# A nanobody against the UPF0235 protein BWZ02_01255

A histidine sits in a target loop, offering a flat ring to lean against and nitrogens for hydrogen bonds. It belongs to the UPF0235 protein BWZ02_01255, from bacteria, and the binder is a 117-residue nanobody. Every structure and outcome here is computed, and none is measured.

Target sequence: MSTSPNPAAANTPAWLRPHSNGVLLRLHVQPRAGRTEVCGEFGDRLKLRVAGPPVDNKANREIIAFLAKALAVSRGEITIVRGETGRDKDVLAHGVTAAAAAAALRT

Starting nanobody: QVQLQESGGGLVQAGGSLRLSCAASGSLNSDTLLGWYRQAPGKQRELVAVILEDNANYADSVKGRFTISRDNAKNTVYLQMDSLRPEDTAVYYCNAFDMDKGGPEYWGQGTQVTVSS

A model of the two together, with the target as the first chain:
Amino acid sequence: MSTSPNPAAANTPAWLRPHSNGVLLRLHVQPRAGRTEVCGEFGDRLKLRVAGPPVDNKANREIIAFLAKALAVSRGEITIVRGETGRDKDVLAHGVTAAAAAAALRT
Amino acid sequence: QVQLQESGGGLVQAGGSLRLSCAASGSLNSDTLLGWYRQAPGKQRELVAVILEDNANYADSVKGRFTISRDNAKNTVYLQMDSLRPEDTAVYYCNAFDMDKGGPEYWGQGTQVTVSS
């Protein structure tokens, strides 16, 4: 329906920002889940339940592993660039198009 | 508009060091993700390091050897490259991306780094 893309426009998911080599993902993370899974949106972020406790690098490794599998890229293509110790995380993923990432993570 | 200009590339022996600079024309802000990418002949461009404010992240292949930093007063981002290896030979590109607005994305023209054995 939308005619022209606008990065701030309502036609793209608020949690996904295209990048020429991939995407920036804006996540809200809920730890202590039984399994890691996408759980819809939380504000302008994609909500991700994360298996295991919210300690140090364990939650972040689980997030990276989950995203790499979901996006069909290696773990080296996934980088948490903001929020490493917080629940709101900004994650850079390379080797995937914005369309493919949106499809893979859409709830 | 932001324009990026890299400098500091050159030829260096393995084990040596080099410092790359990327000068930005225009204002950078706290939501600007600054980064260094590299492309070796026949390979895809790959991430080397990114910095957002004071939070730096590195590709595994360079962690512990390279350091990204920024000087907001000079509107410049740096890549200090130590313990260089022949595998680090590539054109290095500076990148700027406004994370809050989702773009636009800016690239420099690149600077060649060649590491000889």

Numbering runs sequentially along each chain, with no antibody scheme. The histidine is the target's His19, and the neighbouring strands carry Leu24, Val81 and several arginines. Each round edits the nanobody's parent sequence, the best design so far.

## CDR3 and CDR2 across the strands

Round 1 pairs F97Y with M99L, and the design ranks better. Tyr97 rests against the target's His19 and Leu24, as phenylalanine did. Leu99 keeps methionine's contacts with Leu24 and Val81 but trades Asp90 for Arg82. A branched hydrocarbon plausibly suits this greasy patch, though neither edit can be credited alone. Both are carried forward.

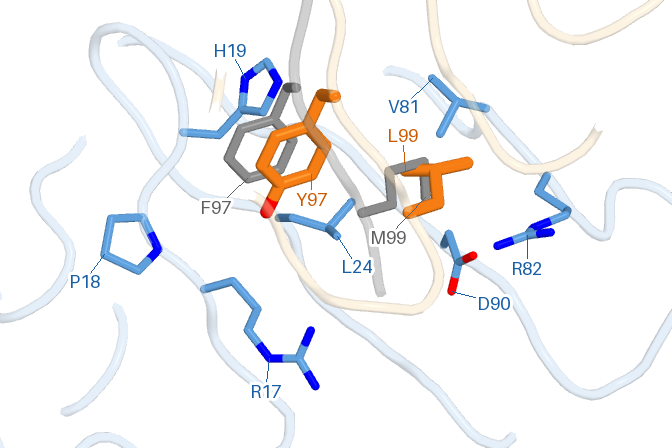
F97Y and M99L near His19, Leu24 and Val81, with old side chains gray, new ones orange and target residues blue. Dashes in these pictures mark polar contacts in a single prediction; only those that persist from model to model count as bonds in the text.

In round 2, N57H with E105D comes out ahead in the prediction. Asn57 touched only the target's Thr79; histidine also reaches Val81 and hydrogen-bonds to Glu84 and the Ile80 backbone. The shorter Asp105 gives up a hydrogen bond to the side chain of the target's Ser20 but still bonds to its backbone and to His19. Histidine's wider reach may explain the gain, and both edits join the parent sequence.

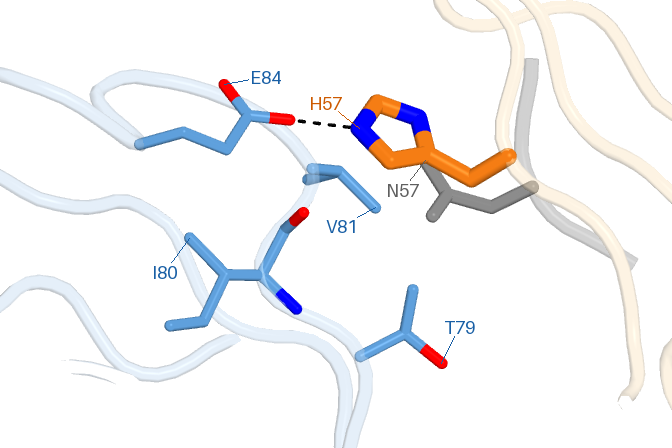
N57H beside the target's Thr79, Ile80, Val81 and Glu84.

## The CDR3 tip and Arg17

Round 3 tries K101E, which is predicted to be harmless but no improvement. Lys101 only grazed the target's Arg17, and glutamate bonds to it through the backbone without forming a salt bridge. Charge seems to matter little here, and lysine stays.

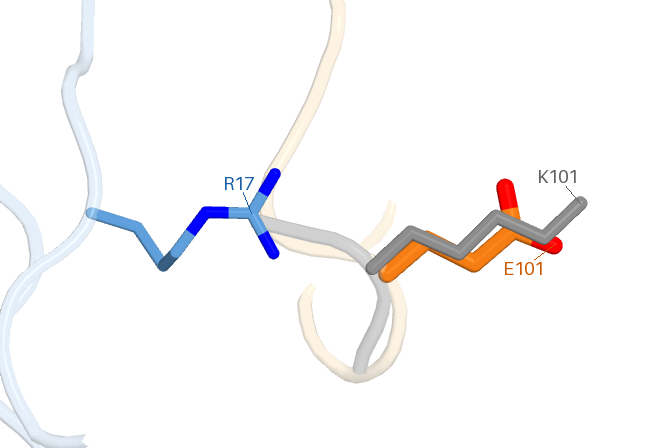
K101E beside the target's Arg17.

G102Y, in round 4, ranks worse. Gly102 merely brushed the target, whereas tyrosine lies against its Arg17 and Arg26 and hydrogen-bonds to Arg26 and Asp44. Elsewhere, the nanobody's His57 loses its hydrogen bonds and Leu33 leaves the target's Leu92. The local gain may come at the price of shifting the whole binder.

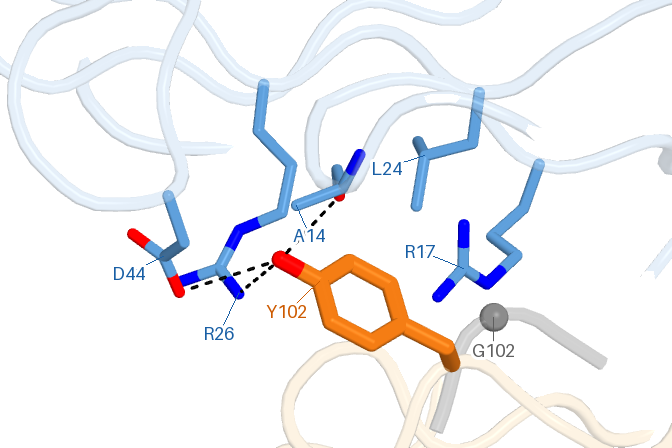
G102Y among the target's Arg17, Arg26 and Asp44.

Round 5 tests G102D, and it comes out far behind in the prediction. Aspartate forms a salt bridge with the target's Arg17, but the nanobody's Leu33 again leaves Leu92, and His57 loses its bond to the Ile80 backbone. Since two very different side chains both do worse, the loop probably needs glycine's small size or backbone freedom.

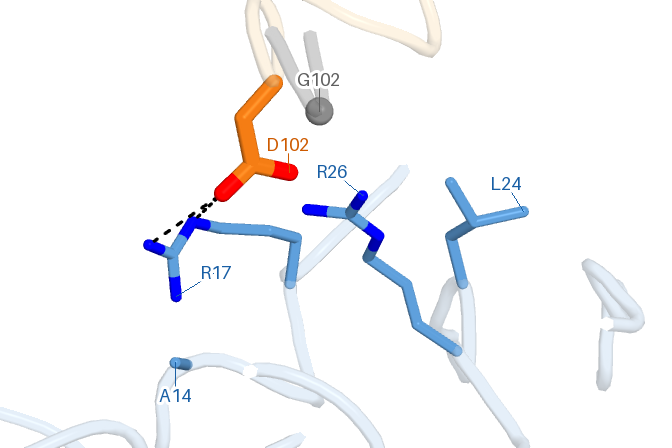
G102D near the target's Arg17, Leu24 and Arg26.

## The hydrophobic patch and the His19 loop

In round 6, L99G is predicted to be harmful. Removing the side chain gives up contact with the target's Leu24, Val81 and Arg82, and the nanobody's Asp105 loses its hydrogen bond to His19. New backbone bonds to the target's Arg17 apparently cannot replace the hydrophobic cover.

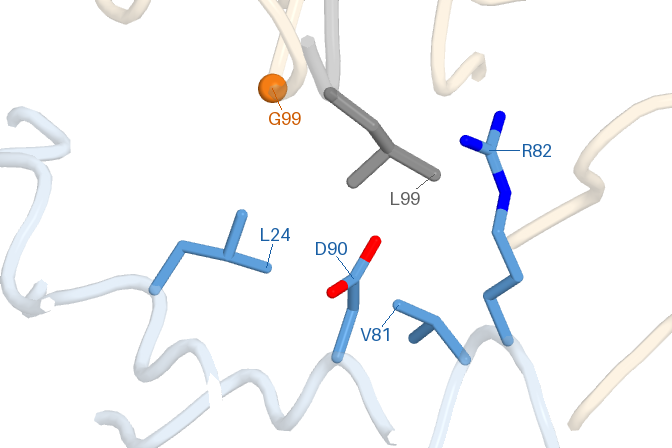
L99G opposite the target's Leu24, Val81 and Arg82.

Round 7 combines L33F and N95P, and ranks far worse. In the parent sequence, Leu33 sits against the target's Val81 and Leu92, while Asn95 just skims His19. The variant cannot be placed reliably, so its contacts offer no explanation. A bulky ring might crowd the interface, or proline might distort the base of CDR3.

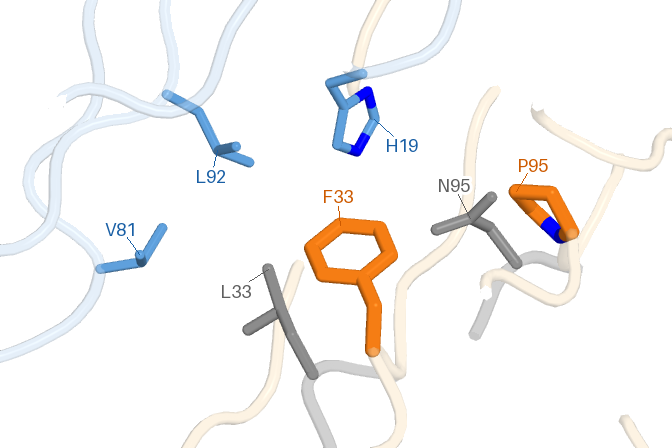
L33F and N95P, laid onto the earlier design's pose, near the target's His19, Val81 and Leu92.

N95Y with Y97F falls far behind in the prediction in round 8. Tyr95 gains ring contact and a hydrogen bond with the target's His19, but the nanobody's Asp105 loses its own bond to that residue. Phe97 still meets His19 and Leu24, yet lacks tyrosine's bond to the target's Pro18 backbone. Either loss could matter.

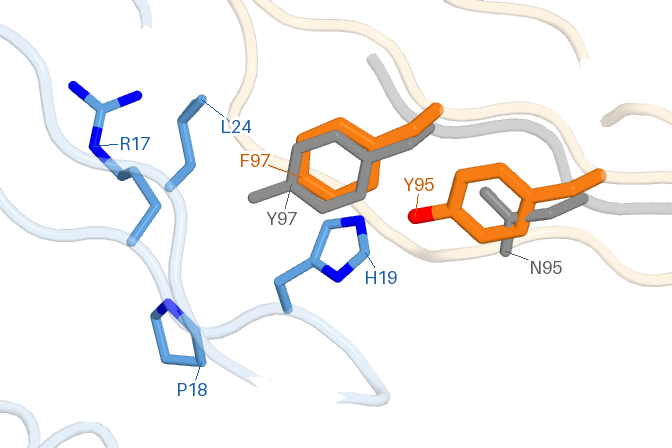
N95Y and Y97F around the target's Pro18, His19 and Leu24.

Round 9 joins L33F to G102D, a pairing predicted to be very harmful. No trustworthy binding arrangement emerges to compare with Leu33's contacts at the target's Val81 and Leu92. G102D already did badly alone, so phenylalanine's share is uncertain.

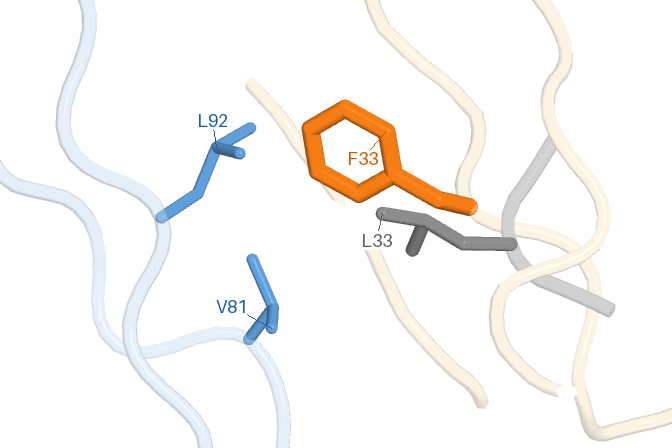
L33F beside the target's Val81 and Leu92.

For round 10, Y97I and D105H together rank worse. Ile97 touches the target's Arg17 and His19 but loses Leu24 and the Pro18 backbone bond. His105 leans on His19 without aspartate's hydrogen bonds to it or to Ser20. Both edits weaken the polar links to this loop, a likely reason for the decline.

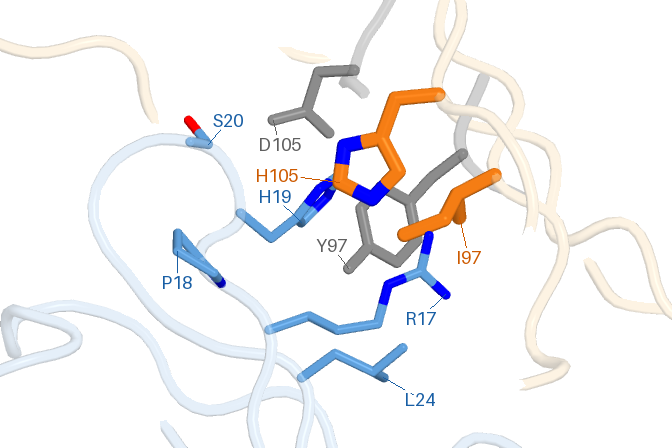
Y97I and D105H near the target's Arg17, Pro18, His19, Ser20 and Leu24.

Round 11 brings L33M, which is predicted to be helpful. Methionine keeps leucine's contacts with the target's Val81 and Leu92 and extends to His19. Its long, flexible chain seems able to span the gap between strands and loop. The nanobody's Tyr37 also gains contact with Ser20 as Asp105 eases away from that residue. Met33 enters the parent sequence.

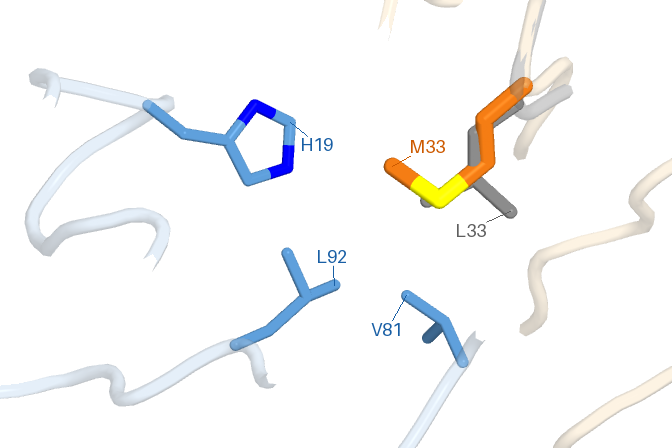
L33M among the target's His19, Val81 and Leu92.

## Polar contacts around the patch

In round 12, Y97D plus G102Y ranks far worse. Asp97 makes a salt bridge with the target's Arg17 and a hydrogen bond with His19, but abandons Pro18 and Leu24. Tyr102 only grazes the target's Ala14. Charge looks a poor substitute for the ring, although G102Y was also harmful alone.

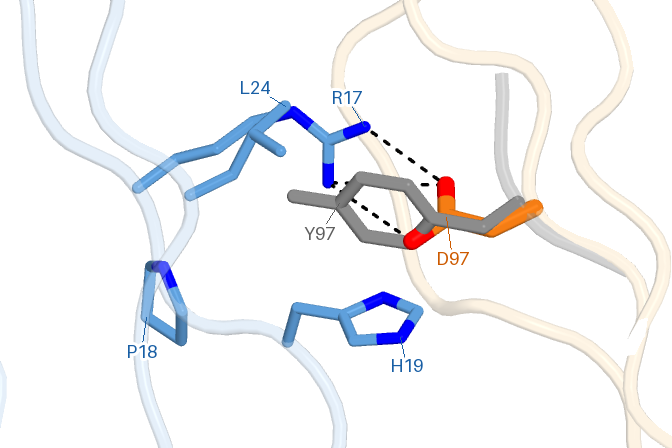
Y97D near the target's Arg17, Pro18, His19 and Leu24.

D31N and V50R, in round 13, come out far behind in the prediction. Asn31 reduces a salt bridge with the target's Arg82 to a hydrogen bond. Where Val50 scarcely reached the target's Val81, arginine presses against it and bonds to Thr79. Meanwhile the nanobody's Tyr37 pulls away from His19 and His94. Lost charge pairing or added bulk could be responsible.

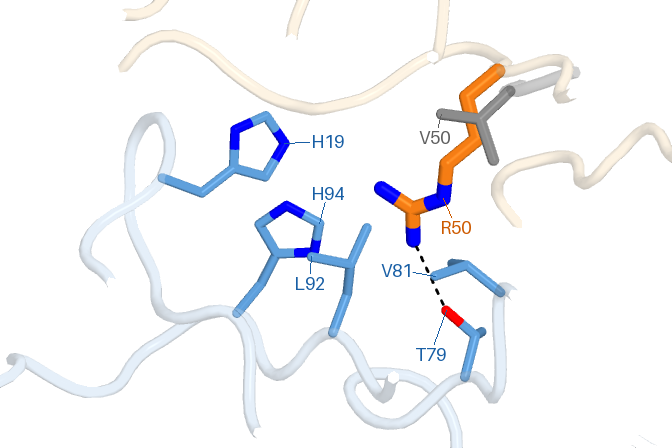
V50R near the target's Thr79, Val81 and His94.

## The aromatic and acidic side chains of CDR3

Round 14 makes Y97N and D100I, and the result ranks far worse. The parent sequence has Tyr97 against the target's Pro18, His19 and Leu24, and the Asp100 backbone bonded to Arg26. The variant's placement is too uncertain to show what becomes of these contacts.

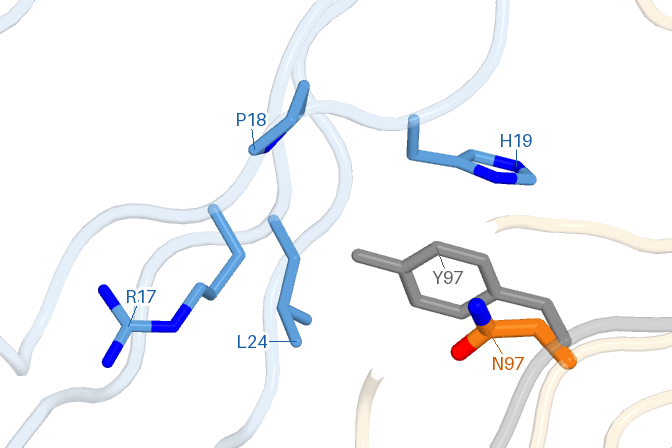
Y97N, laid onto the earlier design's pose, near the target's Pro18, His19 and Leu24.

Y97V alone, in round 15, is predicted to be very harmful. Valine still touches the target's His19 and Leu24 but loses Pro18, including the backbone bond. The nanobody's Leu99 leaves Val81, Met33 leaves Leu92, and Asp100 ends up near the target's like-charged Asp90. Tyrosine thus appears to position its neighbours as well as making its own contacts.

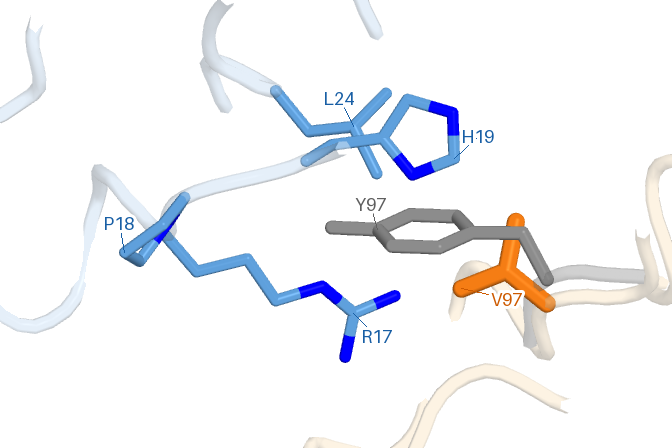
Y97V beside the target's Pro18, His19 and Leu24.

With D105S, round 16 lands far behind in the prediction. Serine keeps a hydrogen bond to the target's His19 but no longer rests against it or bonds to the Ser20 backbone. The backbone links from the nanobody's Leu99 and Asp100 to Arg26 also vanish. A carboxylate that bridges His19 and Ser20 may steady all of CDR3.

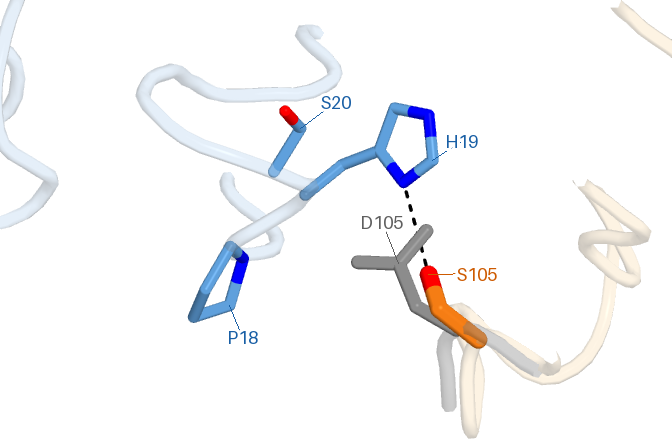
D105S beside the target's Pro18, His19 and Ser20.

## The whole interface

The best design is the one from round 11, carrying L33M, N57H, F97Y, M99L and E105D. It ranks far better than the start, and its interface is predicted with confidence.

Final nanobody: QVQLQESGGGLVQAGGSLRLSCAASGSLNSDTMLGWYRQAPGKQRELVAVILEDNAHYADSVKGRFTISRDNAKNTVYLQMDSLRPEDTAVYYCNAYDLDKGGPDYWGQGTQVTVSS

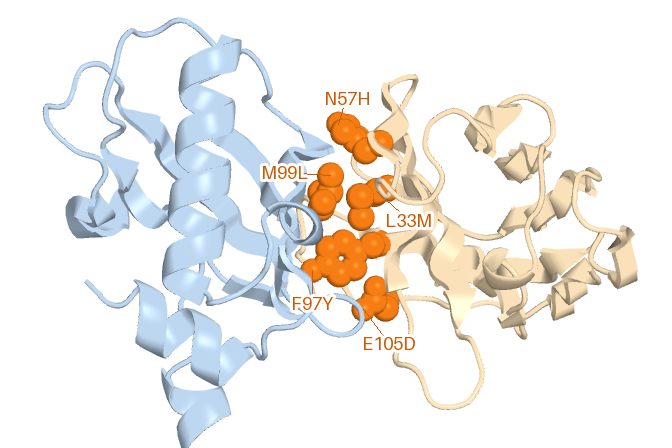
The final complex, with the target pale blue, the binder pale orange and side chains that differ from the start as orange spheres.

The predictions favor a binder that surrounds the target's His19 while covering Leu24, Val81 and Leu92. On the nanobody, that means tyrosine at 97 for ring contact and a bond to the Pro18 backbone, aspartate at 105 to bridge His19 and Ser20, and flexible methionine at 33. A hydrophobic side chain such as leucine suits 99. His57 near the target's Glu84 and Asp31 facing Arg82 are worth keeping, though neither was tested alone.

They disfavor shrinking the side chains at 97, 99 or 105 and replacing Gly102. Phenylalanine at 33, proline or tyrosine at 95 and arginine at 50 are suspect, but appeared only in pairs. New bonds to the target's Arg17 bring no predicted gain in these designs, so they are a poor trade for contacts around His19 and the hydrophobic patch.